Side-chain swaps in a nanobody against a PadR family regulator

The target was a DNA-binding PadR family transcriptional regulator from Actinomycetes.

Target sequence: MRNGELREPVFWILTSLAGGRQHGYAIIQAAAELSDGRATIAVTTLYASLERLEQDGLVRGDGDEVVGGRLRRYFAITPDGEQRLADEAARLDTKLRVLRARLGHRPAGAAGGAA

Starting nanobody, numbered sequentially along the chain: EVQLVESGGGLVQPGRSLTLSCAASGFTIRALHMGWYRQAPGKQRELVAAILLRSTWYADSVKGRFTISRDNAKNSIYLQMNSLRPEDTALYYCAAIFIDISKDYWGQGTQVTVSS

All structures and changes in binding were computed, and none was checked by experiment.

The first mutant was R30K+A31T+D100L. In the starting binder's CDR1, R30 formed a salt bridge with target E51 and A31 lay against target Y47, while D100 in CDR3 touched target I28. With these swaps applied, predicted binding was reduced, and the starting design remained the incumbent, the best so far. The mutant could not be placed reliably on the target, so the cause was unclear.

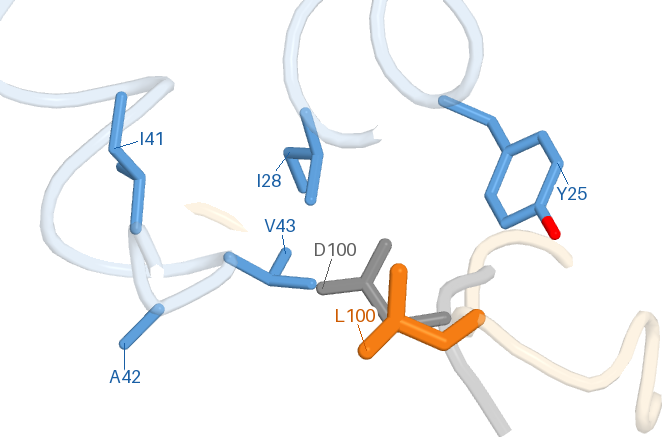
Binder swap D100L near target Y25, I28 and V43, with the old side chain gray, the new one orange and target residues blue. Each close-up shows one of several predicted models, with close polar atoms joined by dashes; the text goes by what most predictions agree on, which may be fewer bonds.

Next came H33I+F98M+I99P. Binder H33 rested on target L71, F98 had no lasting contact, and I99 touched target G24, Y25, V43 and Y47. Edited this way, the binder was predicted to bind more strongly, and it became the incumbent. I33 reached target Y47 as well as L71, M98 made a backbone hydrogen bond to target R70, and P99 kept target Y25 and V43. Isoleucine plausibly suited its nonpolar neighbors, and proline may have stiffened CDR3, but the credit could not be divided.

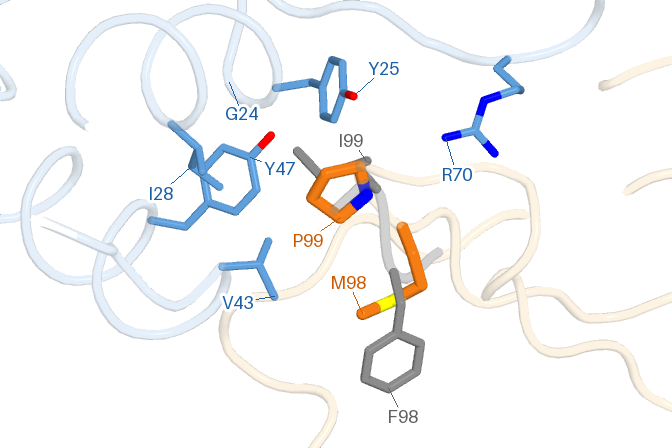
Binder swaps I99P+F98M with target Y25, V43, Y47 and R70.

A31Y replaced a small CDR1 side chain that now rested on target T44. This swap greatly favored predicted binding and was carried forward. The tyrosine lay across target T44, Y47 and A48 and hydrogen-bonded to target E51, while binder L52 and S55 gained contacts with target R73. The ring probably covered helix surface that a methyl group could not reach, with the hydroxyl offering the glutamate a partner.

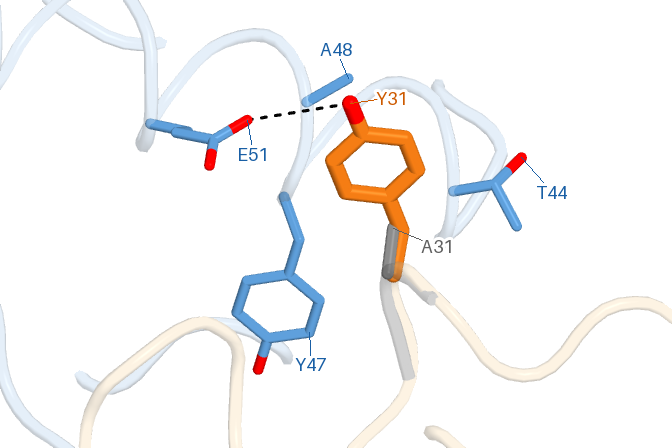
Binder swap A31Y with target T44, Y47, A48 and E51.

I33L+M98F+P99N changed the binder residues touching target Y47 and L71 (I33), R70 (M98), and Y25 and V43 (P99). In the prediction, this mutant fell far short of the incumbent. L33 kept only target L71, F98 held no stable contact, and N99 merely grazed target R70 and L71. Binder Y31 also lost its hydrogen bond, so both CDR1 and CDR3 seemed to have loosened.

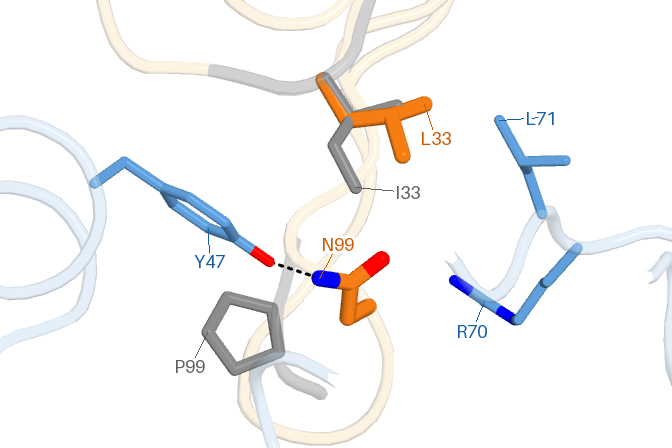
Binder swaps P99N+I33L near target Y47, R70 and L71, with the old binder laid onto the new pose.

L52F altered a CDR2 leucine that sat against target Y47 and R73. Under this swap, the modelled interface became much weaker. No dependable complex emerged, leaving no contacts to interpret, though a rigid ring may have been too bulky for the space.

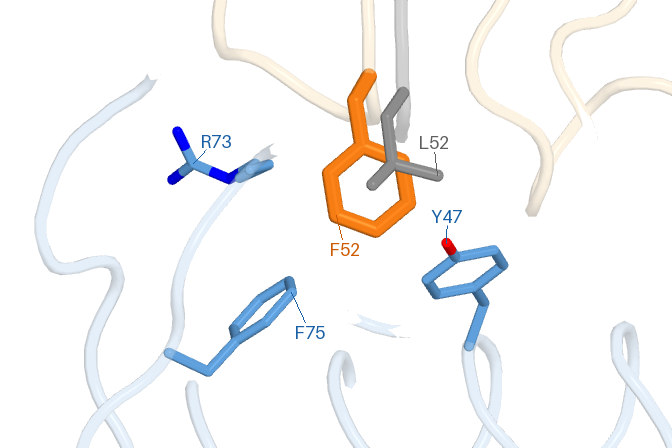
Binder swap L52F with target Y47, R73 and F75.

I97A+M98Y+I101G replaced CDR3 residues that all met target R70, the isoleucines by packing and M98 by a backbone hydrogen bond. With these applied, expected binding was sharply reduced. Each new residue only brushed that arginine. Despite some gains elsewhere, binder Y31 lost target T44 and binder I33 lost target Y47. Trimming both isoleucines probably left the long arginine side chain little to lean on.

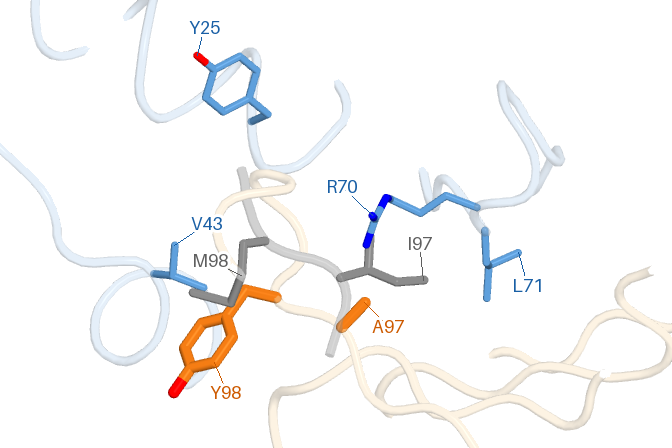
Binder swaps M98Y+I97A with target Y25, V43, R70 and L71.

I33L+M98F+I101P involved I33, which touched target Y47 and L71, and M98 and I101, which met target R70. So edited, the binder was predicted to bind about as strongly, and the incumbent stayed. L33 lost target Y47, but F98 kept the backbone hydrogen bond and added target V43, while P101 still lay against target R70. A gain in CDR3 may have offset a loss in CDR1.

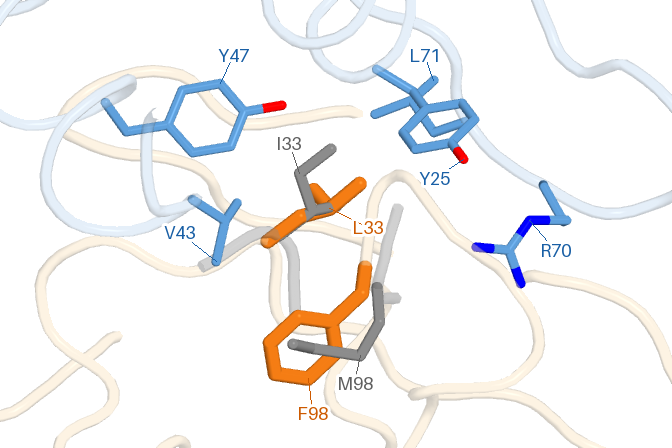
Binder swaps M98F+I33L with target V43, Y47, R70 and L71.

In S55G+M98Y+I101G, the outgoing S55 had a backbone hydrogen bond to target R73, and M98 and I101 engaged target R70. Together the swaps had a roughly neutral influence on computed binding and were not kept. The hydrogen bonds at binder positions 55 and 98 survived, as backbone bonds can when side chains change. G101 scarcely reached target R70, but new packing, including Y98 against target V43, may have compensated.

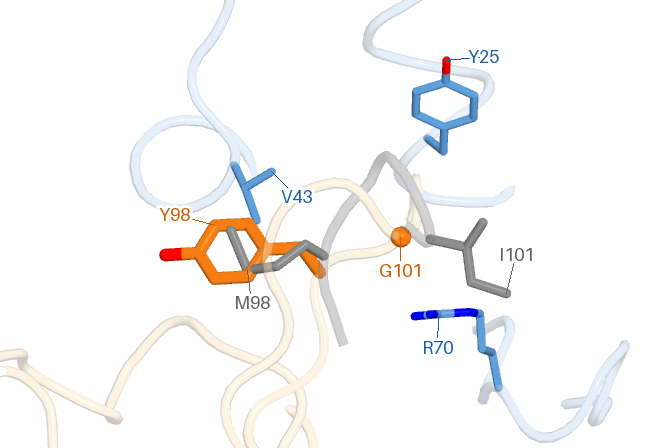
Binder swaps M98Y+I101G with target Y25, V43 and R70.

I101G alone removed a side chain that leaned on target R70. The binder carrying it was predicted to underperform the incumbent. G101 only skimmed target Y25, and although a few contacts formed elsewhere, binder L32 and I33 lost target V43 and Y47, respectively. Lost packing and a more flexible loop were likely costs, which suggested that the previous mutant's other swaps had made up for the glycine.

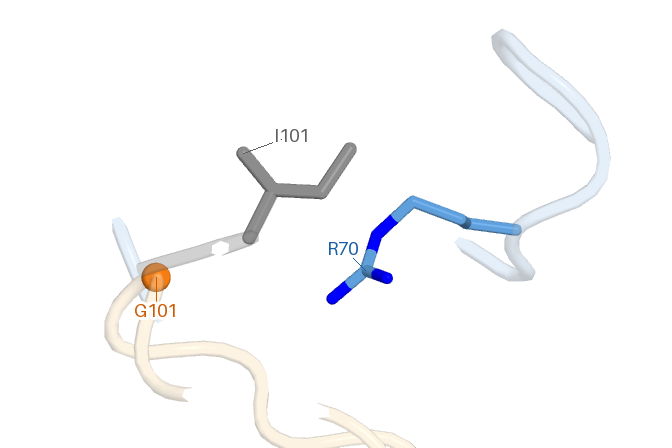
Binder swap I101G beside target R70.

I33V+L52M+T56W changed both I33 and L52, which shared target Y47 and also touched target L71 and R73, respectively, along with T56, which hardly met target R73. Under these swaps, the computed interface became far weaker. The binding arrangement was too uncertain to read. Disturbing both residues against target Y47 was one possible cause, but the large tryptophan could not be excluded.

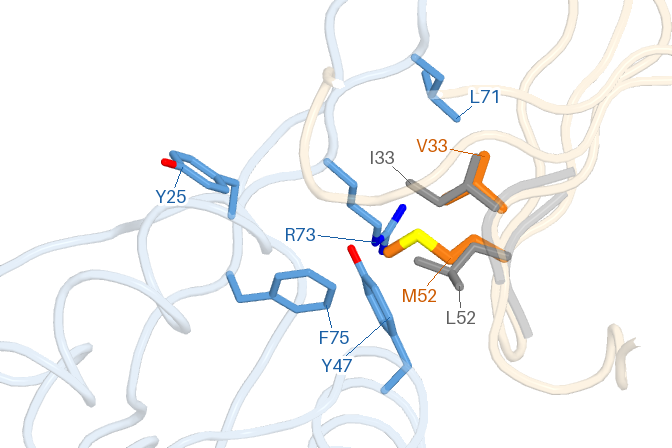
Binder swaps L52M+I33V with target Y47, L71 and R73.

D100Y replaced a CDR3 aspartate that by now only grazed target R70. With it applied, predicted binding was greatly reduced. Y100 made little contact beyond a brush with target Y25, binder I101 lost target R70, and binder L32 lost target V43. The aspartate's own contacts did not explain so large a drop, and it may instead have supported the loop's shape.

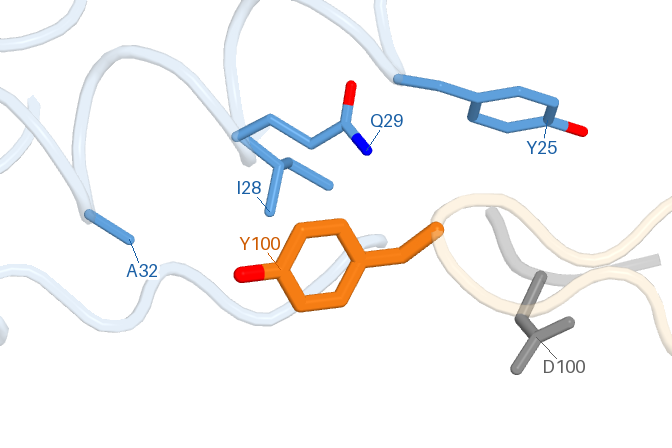
Binder swap D100Y with target Y25, I28, Q29 and A32.

I97D put a negative charge where isoleucine had lain against target R70. The edited binder was expected to bind about as strongly, so the incumbent stood. D97 formed a salt bridge with that arginine and both touched and hydrogen-bonded to target Y25, but binder M98 and I101 let go of target R70. Those losses, and the cost of stripping water from a charge, may have cancelled the gain.

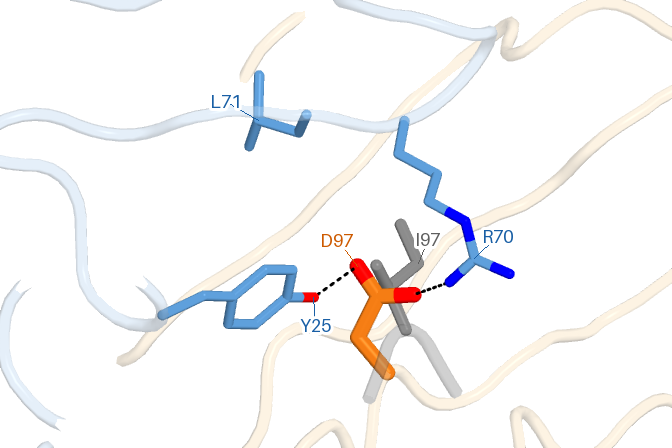
Binder swap I97D with target Y25, R70 and L71.

I33L by itself moved the branch point of a side chain touching target Y47 and L71. This swap strongly disfavored modelled binding. L33 lost target Y47, binder Y31 lost its hydrogen bond to target E51, and binder I97 left target R70. Isoleucine's shape apparently helped seat CDR1. The even result of I33L+M98F+I101P therefore implied compensation by its CDR3 swaps.

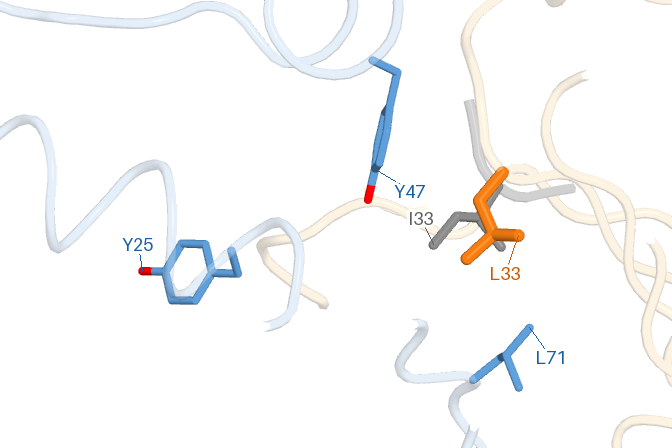
Binder swap I33L with target Y25, Y47 and L71.

Y31R+I101L+D104F exchanged the tyrosine on target T44, Y47, A48 and E51, along with I101 and D104, which held target R70 by packing and a salt bridge, respectively. This mutant was predicted to trail the incumbent by a wide margin. It gave no trustworthy complex, so the loss of the ring and of the charge pair could only be suspected.

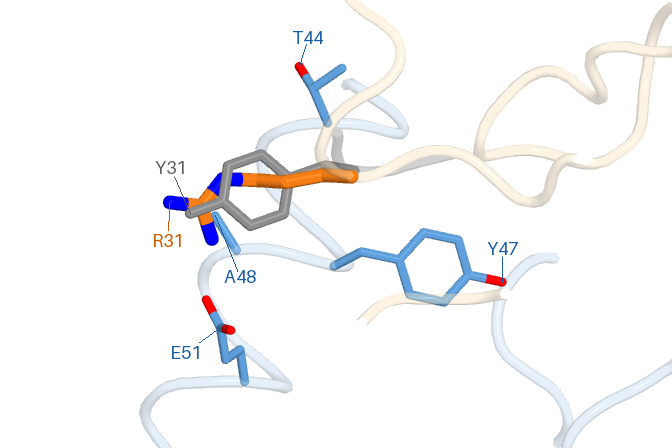
Binder swap Y31R near target T44, Y47, A48 and E51, with the mutant laid onto the earlier design's pose.

Y31N+I33L+M98F replaced the same tyrosine, together with I33 on target Y47 and L71 and M98 on target R70. Under these swaps, the predicted interface became much weaker. Again no contacts could be assigned with confidence. I33L had been costly alone, and asparagine probably could not cover the helix as a ring did.

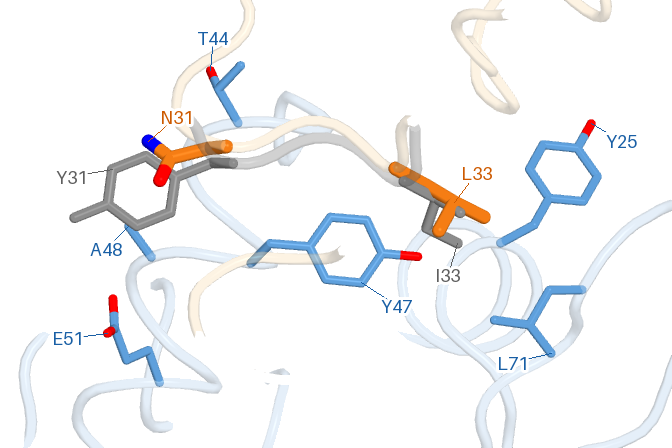
Binder swaps Y31N+I33L with target T44, Y47, E51 and L71.

L52I+S55Y+I97L changed L52, on target Y47 and R73, S55, with its backbone bond to target R73, and I97, on target R70. With these applied, computed binding was enhanced, and the mutant became the incumbent. I52 and L97 kept their predecessors' partners. Y55 spread over target E54, G61, R73 and F75, hydrogen-bonding to E54 and the G61 backbone, and binder R54 gained a salt bridge with target E54. The tyrosine's wider reach was a plausible explanation, although no mutant isolated it.

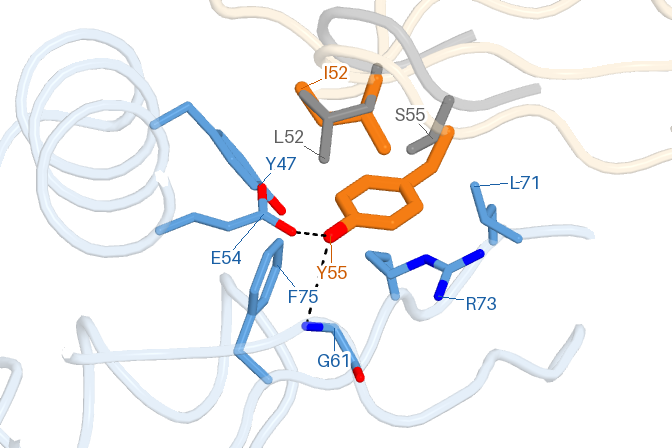
Binder swaps S55Y+L52I with target Y47, E54, G61, R73 and F75.

L53Y+Y55H+M98D exchanged that new tyrosine, plus L53 on target Y47 and E51 and M98 on target R70. The resulting binder was expected to perform far below the incumbent. Y53 added a hydrogen bond to target E54, but H55 no longer reached target G61 or F75, D98 lacked the backbone bond, and binder R30 lost its salt bridge. These losses presumably outweighed the additions.

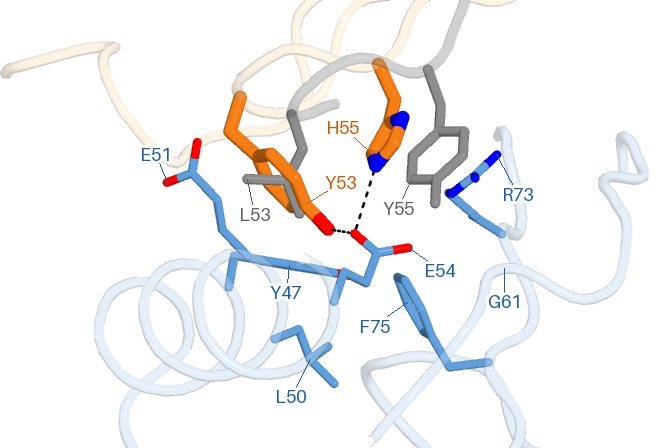
Binder swaps Y55H+L53Y with target Y47, E51, E54, G61 and F75.

Y31G removed the side chain that covered target T44, Y47, A48 and E51 and hydrogen-bonded to the last of these. The swap heavily disfavored predicted binding. Glycine made only faint contact with target V43, T44 and Y47, binder R30 lost its salt bridge, and binder I33 lost target L71. Together with A31Y, this suggested that the tyrosine anchored CDR1.

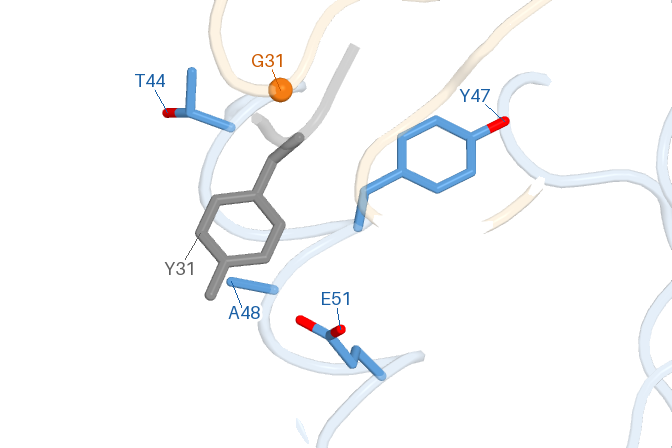
Binder swap Y31G with target T44, Y47, A48 and E51.

The best design overall carried A31Y+H33I+L52I+S55Y+I97L+F98M+I99P, and it was predicted to bind far better than the start, with a confidently modelled interface.

Final sequence: EVQLVESGGGLVQPGRSLTLSCAASGFTIRYLIMGWYRQAPGKQRELVAAIILRYTWYADSVKGRFTISRDNAKNSIYLQMNSLRPEDTALYYCAALMPDISKDYWGQGTQVTVSS

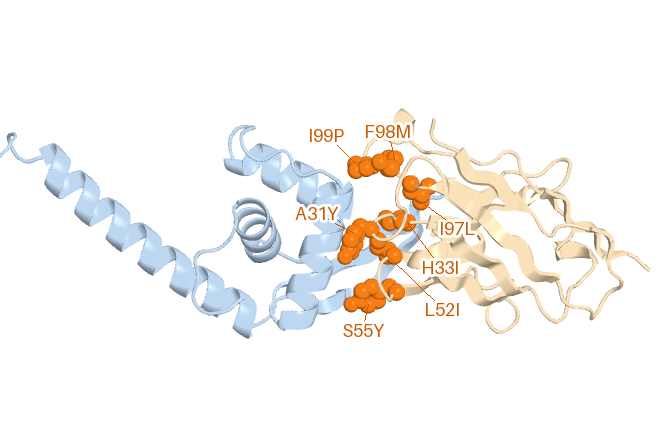
The whole final complex, with the target pale blue, the binder pale orange and side chains that differ from the start as orange spheres.

On the target's helical surface around Y47, the predictions favored a tyrosine at binder position 31, the clearest single gain, with isoleucine at 33 spanning target Y47 and L71 and binder R30 paired with target E51. In CDR2 they favored a branched aliphatic residue at 52 and, as part of a combined swap, a tyrosine at 55 reaching from target E54 to the neighboring strands. In CDR3 they favored surrounding target R70 with nonpolar packing from binder position 101, a backbone hydrogen bond from 98 and the charge of D104, while P99 rested on target Y25 and V43. Binder position 97 accepted either an aliphatic residue or aspartate.

The swaps to avoid, by these predictions, were glycine at binder position 31, phenylalanine at 52, tyrosine at 100 and, unless compensated, leucine at 33 or glycine at 101. New polar bonds brought no predicted gain in mutants that gave up the backbone bond to target R70 along with nearby packing.